Side-chain swaps in a minibinder against a HigA antidote protein

The target was a HigA family addiction module antidote protein from Rhodospirillales. Its site combined the N-terminal loop with a helical surface of glutamates and hydrophobic residues.

Target sequence: MTRPNIHPGELLTEEFLKPIGVTTDDLARGLKVPHETISAIVGGRRGVCVDTALRLSRYFGTSDRFWLEAQLCYDLEHARGQAHTIQSEVKPLNPAA

Starting 78-residue binder: GLSESERILRAFEARRQAIREMRARGAPEEEVVRALRRLAREEREYFKSQGMKHPALRAQRYTVEEFMAIRALERAER

The predicted pose of the binder on its target:
Amino acid sequence: MTRPNIHPGELLTEEFLKPIGVTTDDLARGLKVPHETISAIVGGRRGVCVDTALRLSRYFGTSDRFWLEAQLCYDLEHARGQAHTIQSEVKPLNPAA
Amino acid sequence: GLSESERILRAFEARRQAIREMRARGAPEEEVVRALRRLAREEREYFKSQGMKHPALRAQRYTVEEFMAIRALERAER
Repeated sequence: MTRPNIHPGELLTEEFLKPIGVTTDDLARGLKVPHETISAIVGGRRGVCVDTALRLSRYFGTSDRFWLEAQLCYDLEHARGQAHTIQSEVKPLNPAA
Repeated sequence: GLSESERILRAFEARRQAIREMRARGAPEEEVVRALRRLAREEREYFKSQGMKHPALRAQRYTVEEFMAIRALERAER
């Protein structure tokens, strides 16, 4: 059975916001970003860009790579269905032996 | 001597490392993730008993991939 792909917004909500009682309004104010940015991330409609990732890492005290890696994990799994197209369109570089 | 808390934390770390070694030896991924989740739940209860609830504590001890896999298992079972 295929494991569900976890959006960084779900990670943010379930592992960070809910346990400490921080609302999306509190977070947006703390990060100095628009509430819409946080709402879209939490709702799974927007990924975490580099700027927001670094603000989140600062706010919660995680490594500065934590949210970038979470986004990478999500993106790679989300893109799994494109593998056939990419493989047909792009050939590996074949250096001489 | 190590204090009681230091012994407990070292036991958690040793168990975490043993589970990672299970993976390296080819144990099924589901078995590894379930073991990591059990450990993470015990760690959470211990930290809670010590007044330590900050979510970064888990993020500091697990890779992002492990963190995400545990989260995925939690979602699938609810």

Structures and binding outcomes alike were predictions from modelled interfaces, not measurements. Each mutant was built from and compared with the best design so far, called the parent, and every swap was in the binder.

1. Ala24Glu + Arg75Glu made for a worse predicted binder, with no reliable placement on the target. Position 24 in helix 1 had made no steady contact, but Arg75 in helix 3 had rested on target Pro4 and formed a salt bridge with Glu10. Reversing that charge probably turned attraction into repulsion.

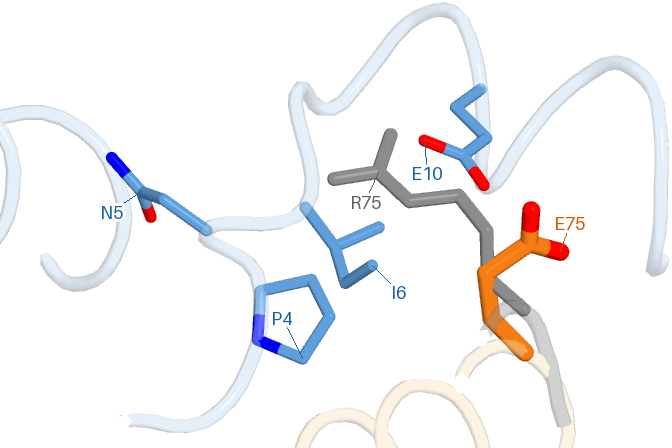
Arg75Glu, with the old side chain gray, the new one orange, and target Pro4, Asn5, Ile6 and Glu10 blue. Only one of the repeated predictions is pictured each time, with dashes for its possible hydrogen bonds; a bond that most other predictions lack is treated as absent in the text.

2. Grafting Lys53Pro + Ala59Gly + Gln60Arg + Met68Leu onto the parent improved its modelled grip, and this mutant became the parent. In helix 3, Leu68 kept methionine's contact with target Ile6 and traded Ala70 for Cys73. In the binder's loop, Pro53 made no steady contact, while Gly59 and Arg60 only grazed the target. Leucine may have fitted the hydrophobic patch better, or proline and glycine may have favored a useful loop shape.

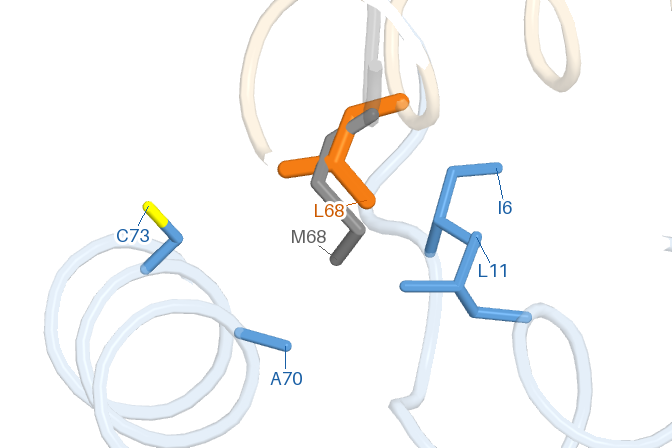
Met68Leu beside target Ile6, Leu11, Ala70 and Cys73.

3. According to the prediction, Val64Asn + Phe67Arg + Ile70Tyr bound far worse than the parent. Val64 had covered target Phe66, Glu69 and Ala70, and Phe67 had covered target Leu11, Glu15 and Phe66, whereas Ile70 was peripheral. No dependable complex emerged, plausibly because polar and charged groups are costly to bury against a largely greasy surface.

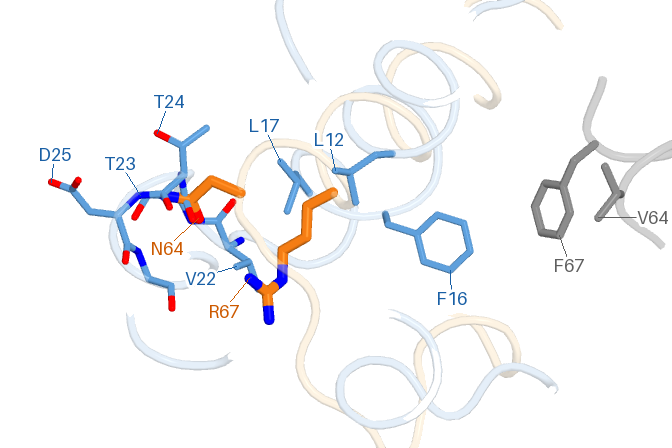
Val64Asn + Phe67Arg laid onto the parent's pose, with target residues including Leu12, Phe16 and Leu17.

4. Leu57Val + Phe67Leu was predicted to make the binder neither tighter nor looser, so the parent stayed. The shorter Val57 lost the loop's leucine contact with target Ile20, and Leu67 kept target Phe66 while giving up Leu11 and Glu15. An aromatic ring at 67 seemed dispensable, though the contacts did not explain why these losses cost so little.

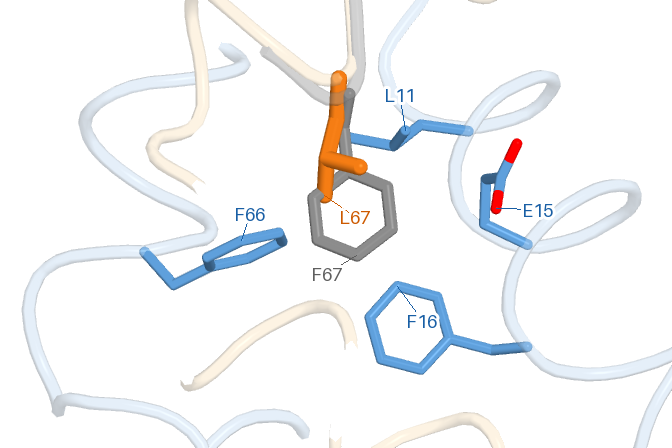
Phe67Leu with target Leu11, Glu15, Phe16 and Phe66.

5. The model suggested that Phe67Asp + Arg75Asp left affinity far lower than before, and it could not place the binder with confidence. Asp67 put a charge where phenylalanine had met target Leu11, Glu15 and Phe66, and Asp75 replaced a salt-bridge partner of target Glu10. Both acids were probably unwelcome near those glutamates.

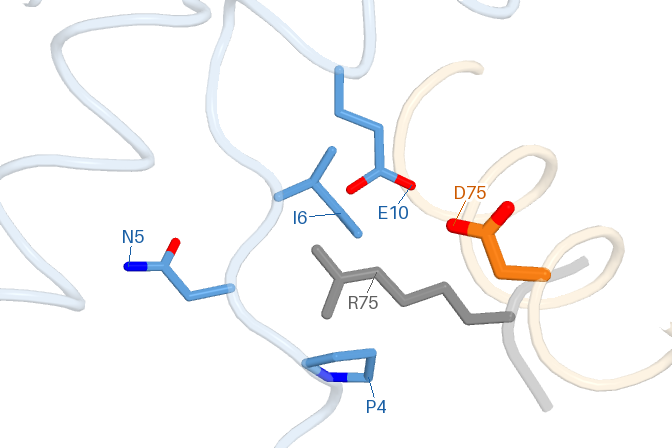
Arg75Asp laid onto the parent's pose, with target Pro4, Asn5, Ile6 and Glu10.

6. Ala40Arg + Phe67Leu made for a better predicted binder and was carried forward. Ala40 in helix 2 had made no steady contact, but arginine reached target Glu15 with a salt bridge and a hydrogen bond to its backbone. Leu67 sat against target Leu11, Phe16 and Phe66, and binder Arg44 picked up target Pro19. Given mutant 4, the new charge pair was the likelier cause, although neither swap was tested alone.

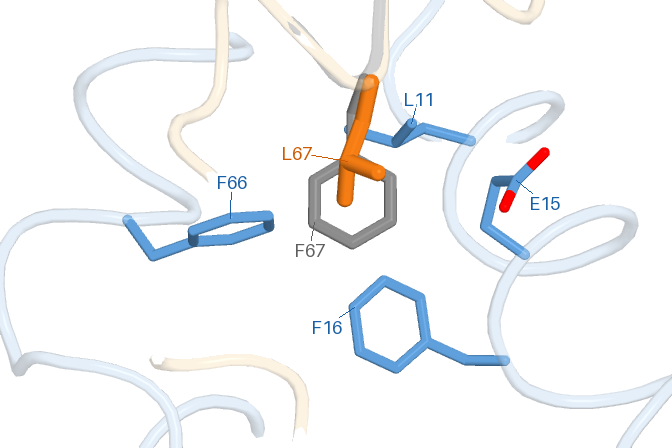
Phe67Leu among target Leu11, Glu15, Phe16 and Phe66.

7. Adding Arg44Lys + Pro55Ala + Glu65Asp left the modelled grip about unchanged, and the parent was kept. Lys44 preserved the salt bridge to target Glu15 and the contact with Pro19, and Asp65 still paired with target Arg3. Ala55 lost only a glancing touch on target Ile20. At 44 and 65, keeping the charge appeared to be enough.

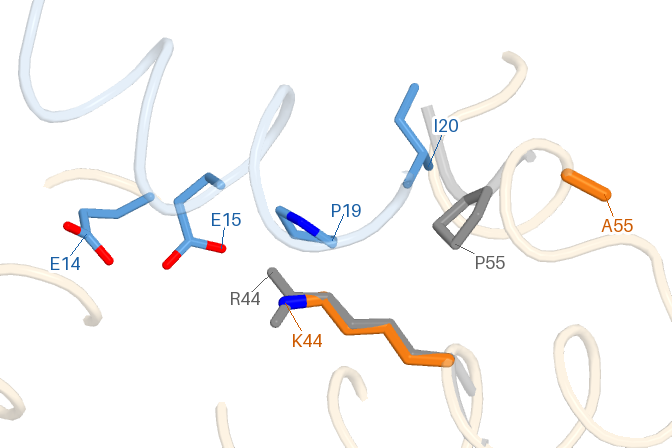
Arg44Lys + Pro55Ala with target Glu14, Glu15, Pro19 and Ile20.

8. Glu29Arg + Arg71Gly + Arg75Leu was predicted to bind far worse than the parent, with no trustworthy pose. Arg71 had lain across target Ile6 and Glu14 while bridging to Glu10 and Glu15, and Arg75 had also paired with target Glu10. Losing both charges probably mattered most, and glycine may have destabilized helix 3. Glu29 had made no steady contact in this parent.

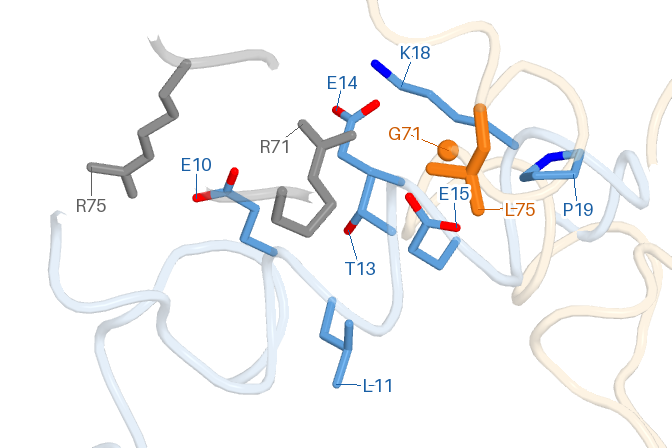
Arg71Gly + Arg75Leu laid onto the parent's pose, with target residues including Glu10, Glu14 and Glu15.

9. Arg10Ala + Ala69Leu gave neither tighter nor looser computed binding and was not kept. Binder position 10 had no steady contact either way. Leu69 settled against target Arg3, which alanine had only brushed, but the extra packing brought no clear benefit.

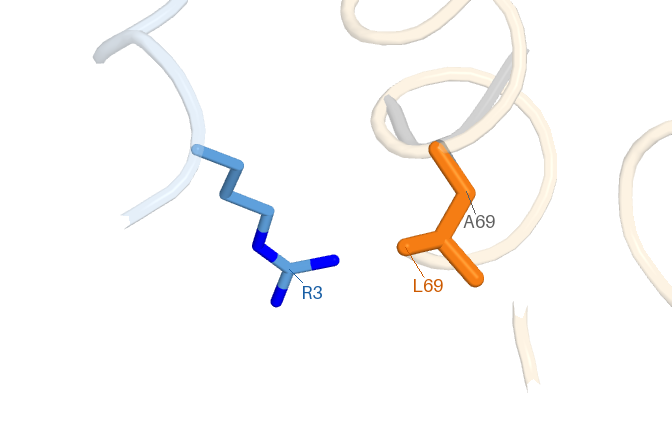
Ala69Leu beside target Arg3.

10. The model suggested that Tyr62Leu + Val64Met + Leu68Met + Arg71Tyr left affinity far lower. Tyr71 kept target Ile6 and hydrogen-bonded to Glu15, but arginine's salt bridges were gone and the binder shifted. Contact with target Cys73 passed from position 68 to Met64, while 62 stayed marginal. The lost charge was a likely culprit, though not an isolated one.

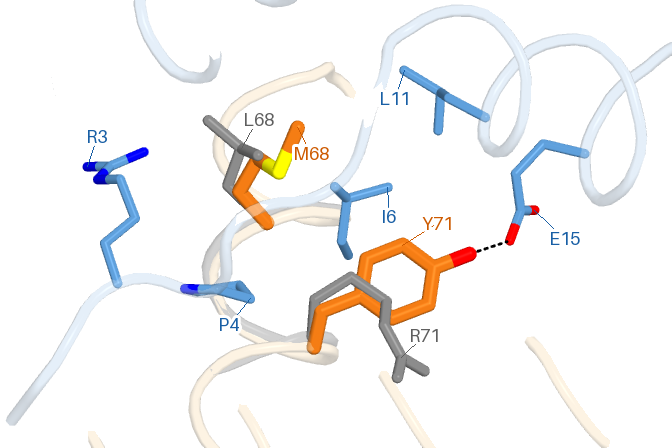
Arg71Tyr + Leu68Met, with the parent laid onto the new pose, near target Arg3, Pro4, Ile6, Leu11 and Glu15.

11. Val33Ala + Tyr62Phe + Ala69Leu made for a far better predicted binder, which became the parent. Ala33 met target Met1, where valine had made no steady contact, and so did its helix 2 neighbor Glu30. Leu69 again lay against target Arg3, and Phe62, like tyrosine, only skimmed target Phe66. A smaller residue at 33 may have let the target's N-terminus approach. Ala69Leu had brought no gain in mutant 9, pointing to the other swaps or the combination.

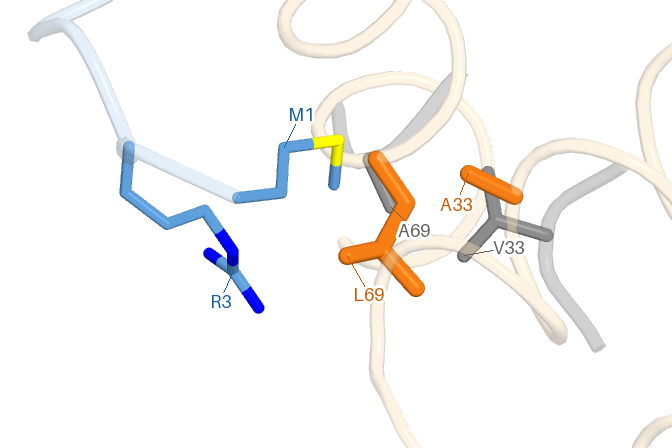
Ala69Leu + Val33Ala with target Met1 and Arg3.

12. Grafting Arg61Gln + Phe62Leu + Glu65Trp + Arg75Val onto the parent greatly loosened its predicted grip. Loop positions 61 and 62 had offered little or no contact, but Glu65 had paired with target Arg3 and Arg75 with target Glu10. None of the replacements held a steady contact, the pose moved, and binder Glu30 and Ala33 came off target Met1. Those salt bridges may have helped secure the target's N-terminal region.

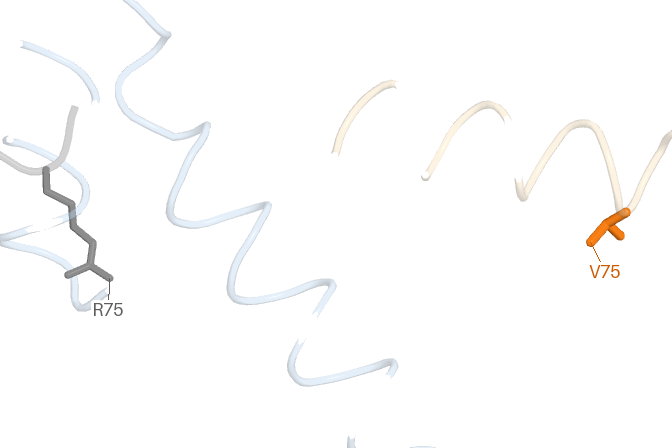
Arg75Val, with the parent laid onto the new pose and no target residue close enough to draw.

13. According to the prediction, Leu57Ala + Arg71Ile bound worse than the parent. Ala57 still reached target Ile20, and Ile71 retained packing with target Ile6, Leu11 and Glu15, but the salt bridges from 71 vanished. Binder Glu74 also ended up near the like-charged target Glu15. Hydrophobic bulk apparently could not replace arginine's charge.

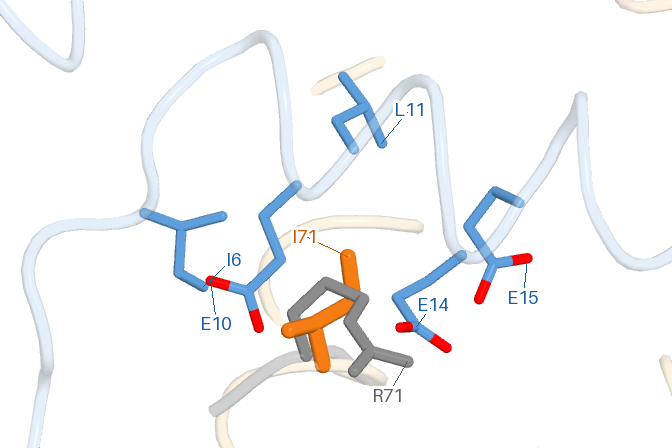
Arg71Ile with target Ile6, Glu10, Leu11, Glu14 and Glu15.

14. Leu57Ile + Thr63Phe + Leu67Asn was expected to be a much looser binder, and no convincing complex was found. Leu67 had packed against target Glu15 and Phe66, so asparagine probably spoiled a hydrophobic anchor. The loop swaps, beside target Ile20 and Phe66, could also have contributed.

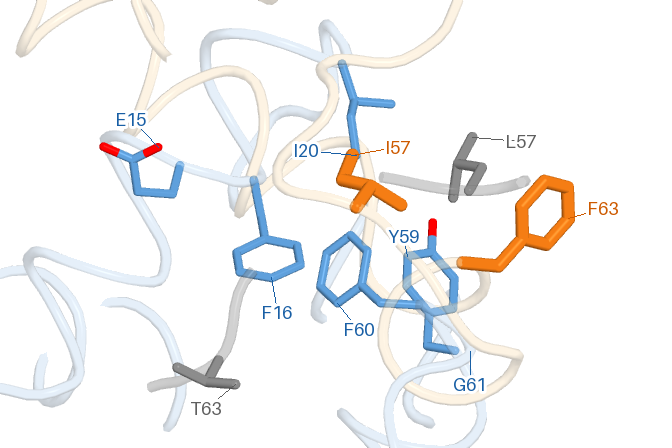
Leu57Ile + Thr63Phe laid onto the parent's pose, with target residues including Phe16, Ile20 and Phe60.

15. The model put the affinity of Leu57Trp + Val64Met + Leu67Ile + Arg71Tyr far below the parent's. Trp57 extended from target Ile20 to Glu15 and Phe16, and Met64 and Ile67 both stayed on target Phe66. Tyr71 again offered a hydrogen bond to target Glu15 in place of salt bridges, which ample packing seemingly could not offset. Val64Met was also shared with mutant 10, so it remained a suspect.

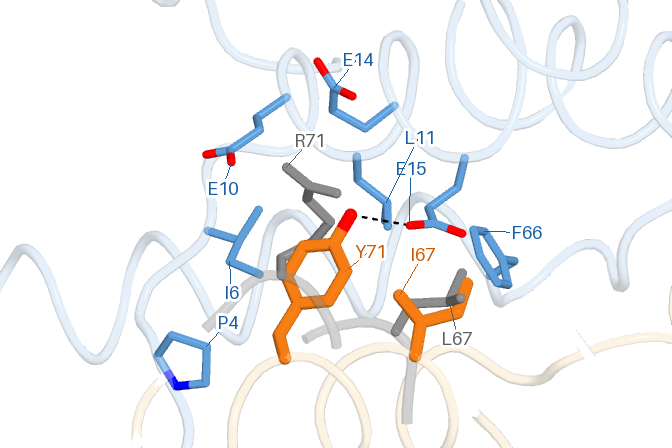
Arg71Tyr + Leu67Ile with target residues including Ile6, Glu10, Glu15 and Phe66.

16. Leu67Val + Arg75His made for a worse predicted binder. Val67 kept leucine's partners, target Glu15 and Phe66. His75 stayed on target Pro4 but lost Ile6 and made a hydrogen bond to Glu10 instead of a salt bridge. Shorter and mostly neutral, histidine was probably a weak substitute for arginine.

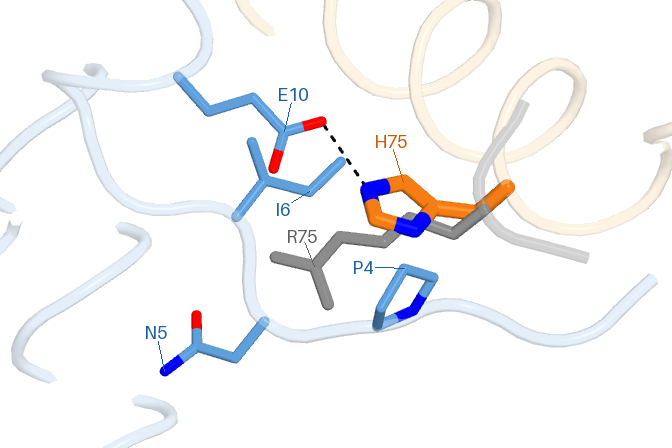
Arg75His beside target Pro4, Asn5, Ile6 and Glu10.

17. Putting Leu67Asn + Arg75Asn on the parent sharply loosened its modelled grip and left its position uncertain. Small neutral amides replaced both the hydrophobic contact with target Phe66 and the charge pair with target Glu10. The resemblance to mutant 5 suggested that losing these roles was damaging even without added repulsion.

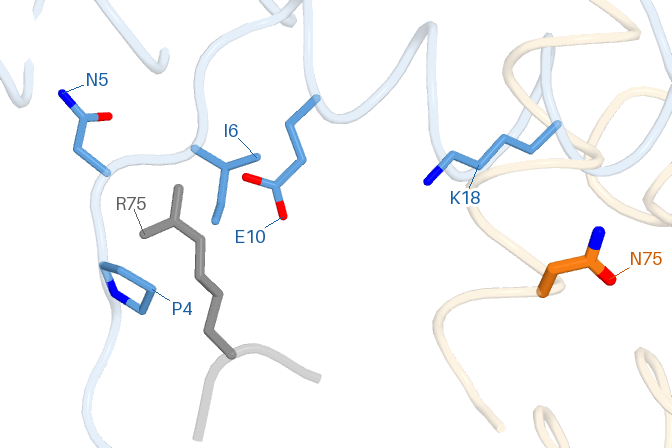
Arg75Asn laid onto the parent's pose, with target residues including Pro4, Ile6 and Glu10.

18. Glu29Trp + Arg44Tyr + Ile70Arg was predicted to bind far worse than the parent. Trp29 spread over target Met1, Arg3 and Pro4 but gave up the salt bridge to Arg3 that glutamate made in this parent. Tyr44 lost target Glu15 and Pro19, and the binder shifted. Arg70 gained a salt bridge to target Glu15, yet the new contacts apparently did not repay the old ones.

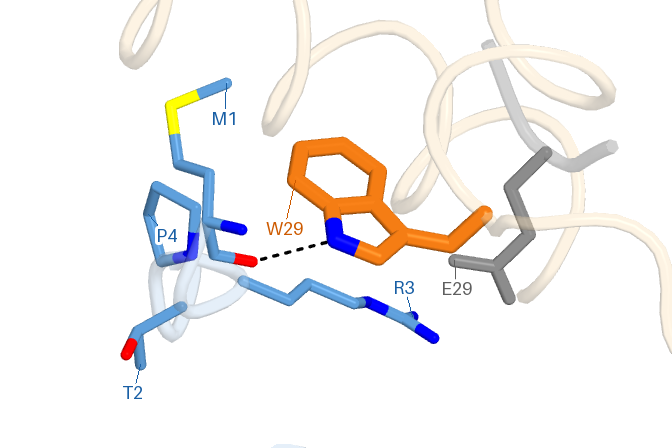
Glu29Trp with target Met1, Thr2, Arg3 and Pro4.

The best design overall was mutant 11, predicted to bind far better than the start. It carried Val33Ala + Ala40Arg + Lys53Pro + Ala59Gly + Gln60Arg + Tyr62Phe + Phe67Leu + Met68Leu + Ala69Leu.

Final sequence: GLSESERILRAFEARRQAIREMRARGAPEEEVARALRRLRREEREYFKSQGMPHPALRGRRFTVEELLLIRALERAER

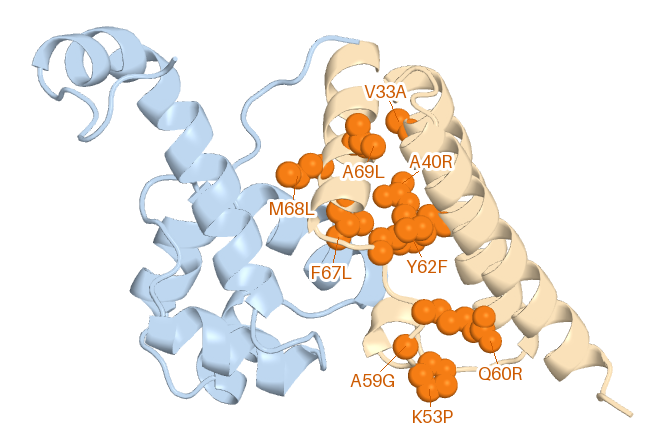
The final complex, with the target pale blue, the binder pale orange and side chains that differ from the start as orange spheres.

The predictions favored a binder whose helix 3 supplied both hydrophobic packing and positive charge. Val64, Leu67 and Leu68 covered the target patch around Ile6, Leu11, Phe66 and Cys73, with phenylalanine also tolerated at 67. Arg71 and Arg75 combined packing with salt bridges in the target's Glu10 and Glu15 region.

Around that core, the favored design had positive residues at 40 and 44 facing target Glu15, acids at 29 and 65 facing target Arg3, a small residue at 33 beside target Met1, and a loop resting on target Ile20. Although the swaps always came in groups, the predictions consistently argued against polar or charged residues at 67 and against giving up the positive charge at 71 or 75, even when packing was retained.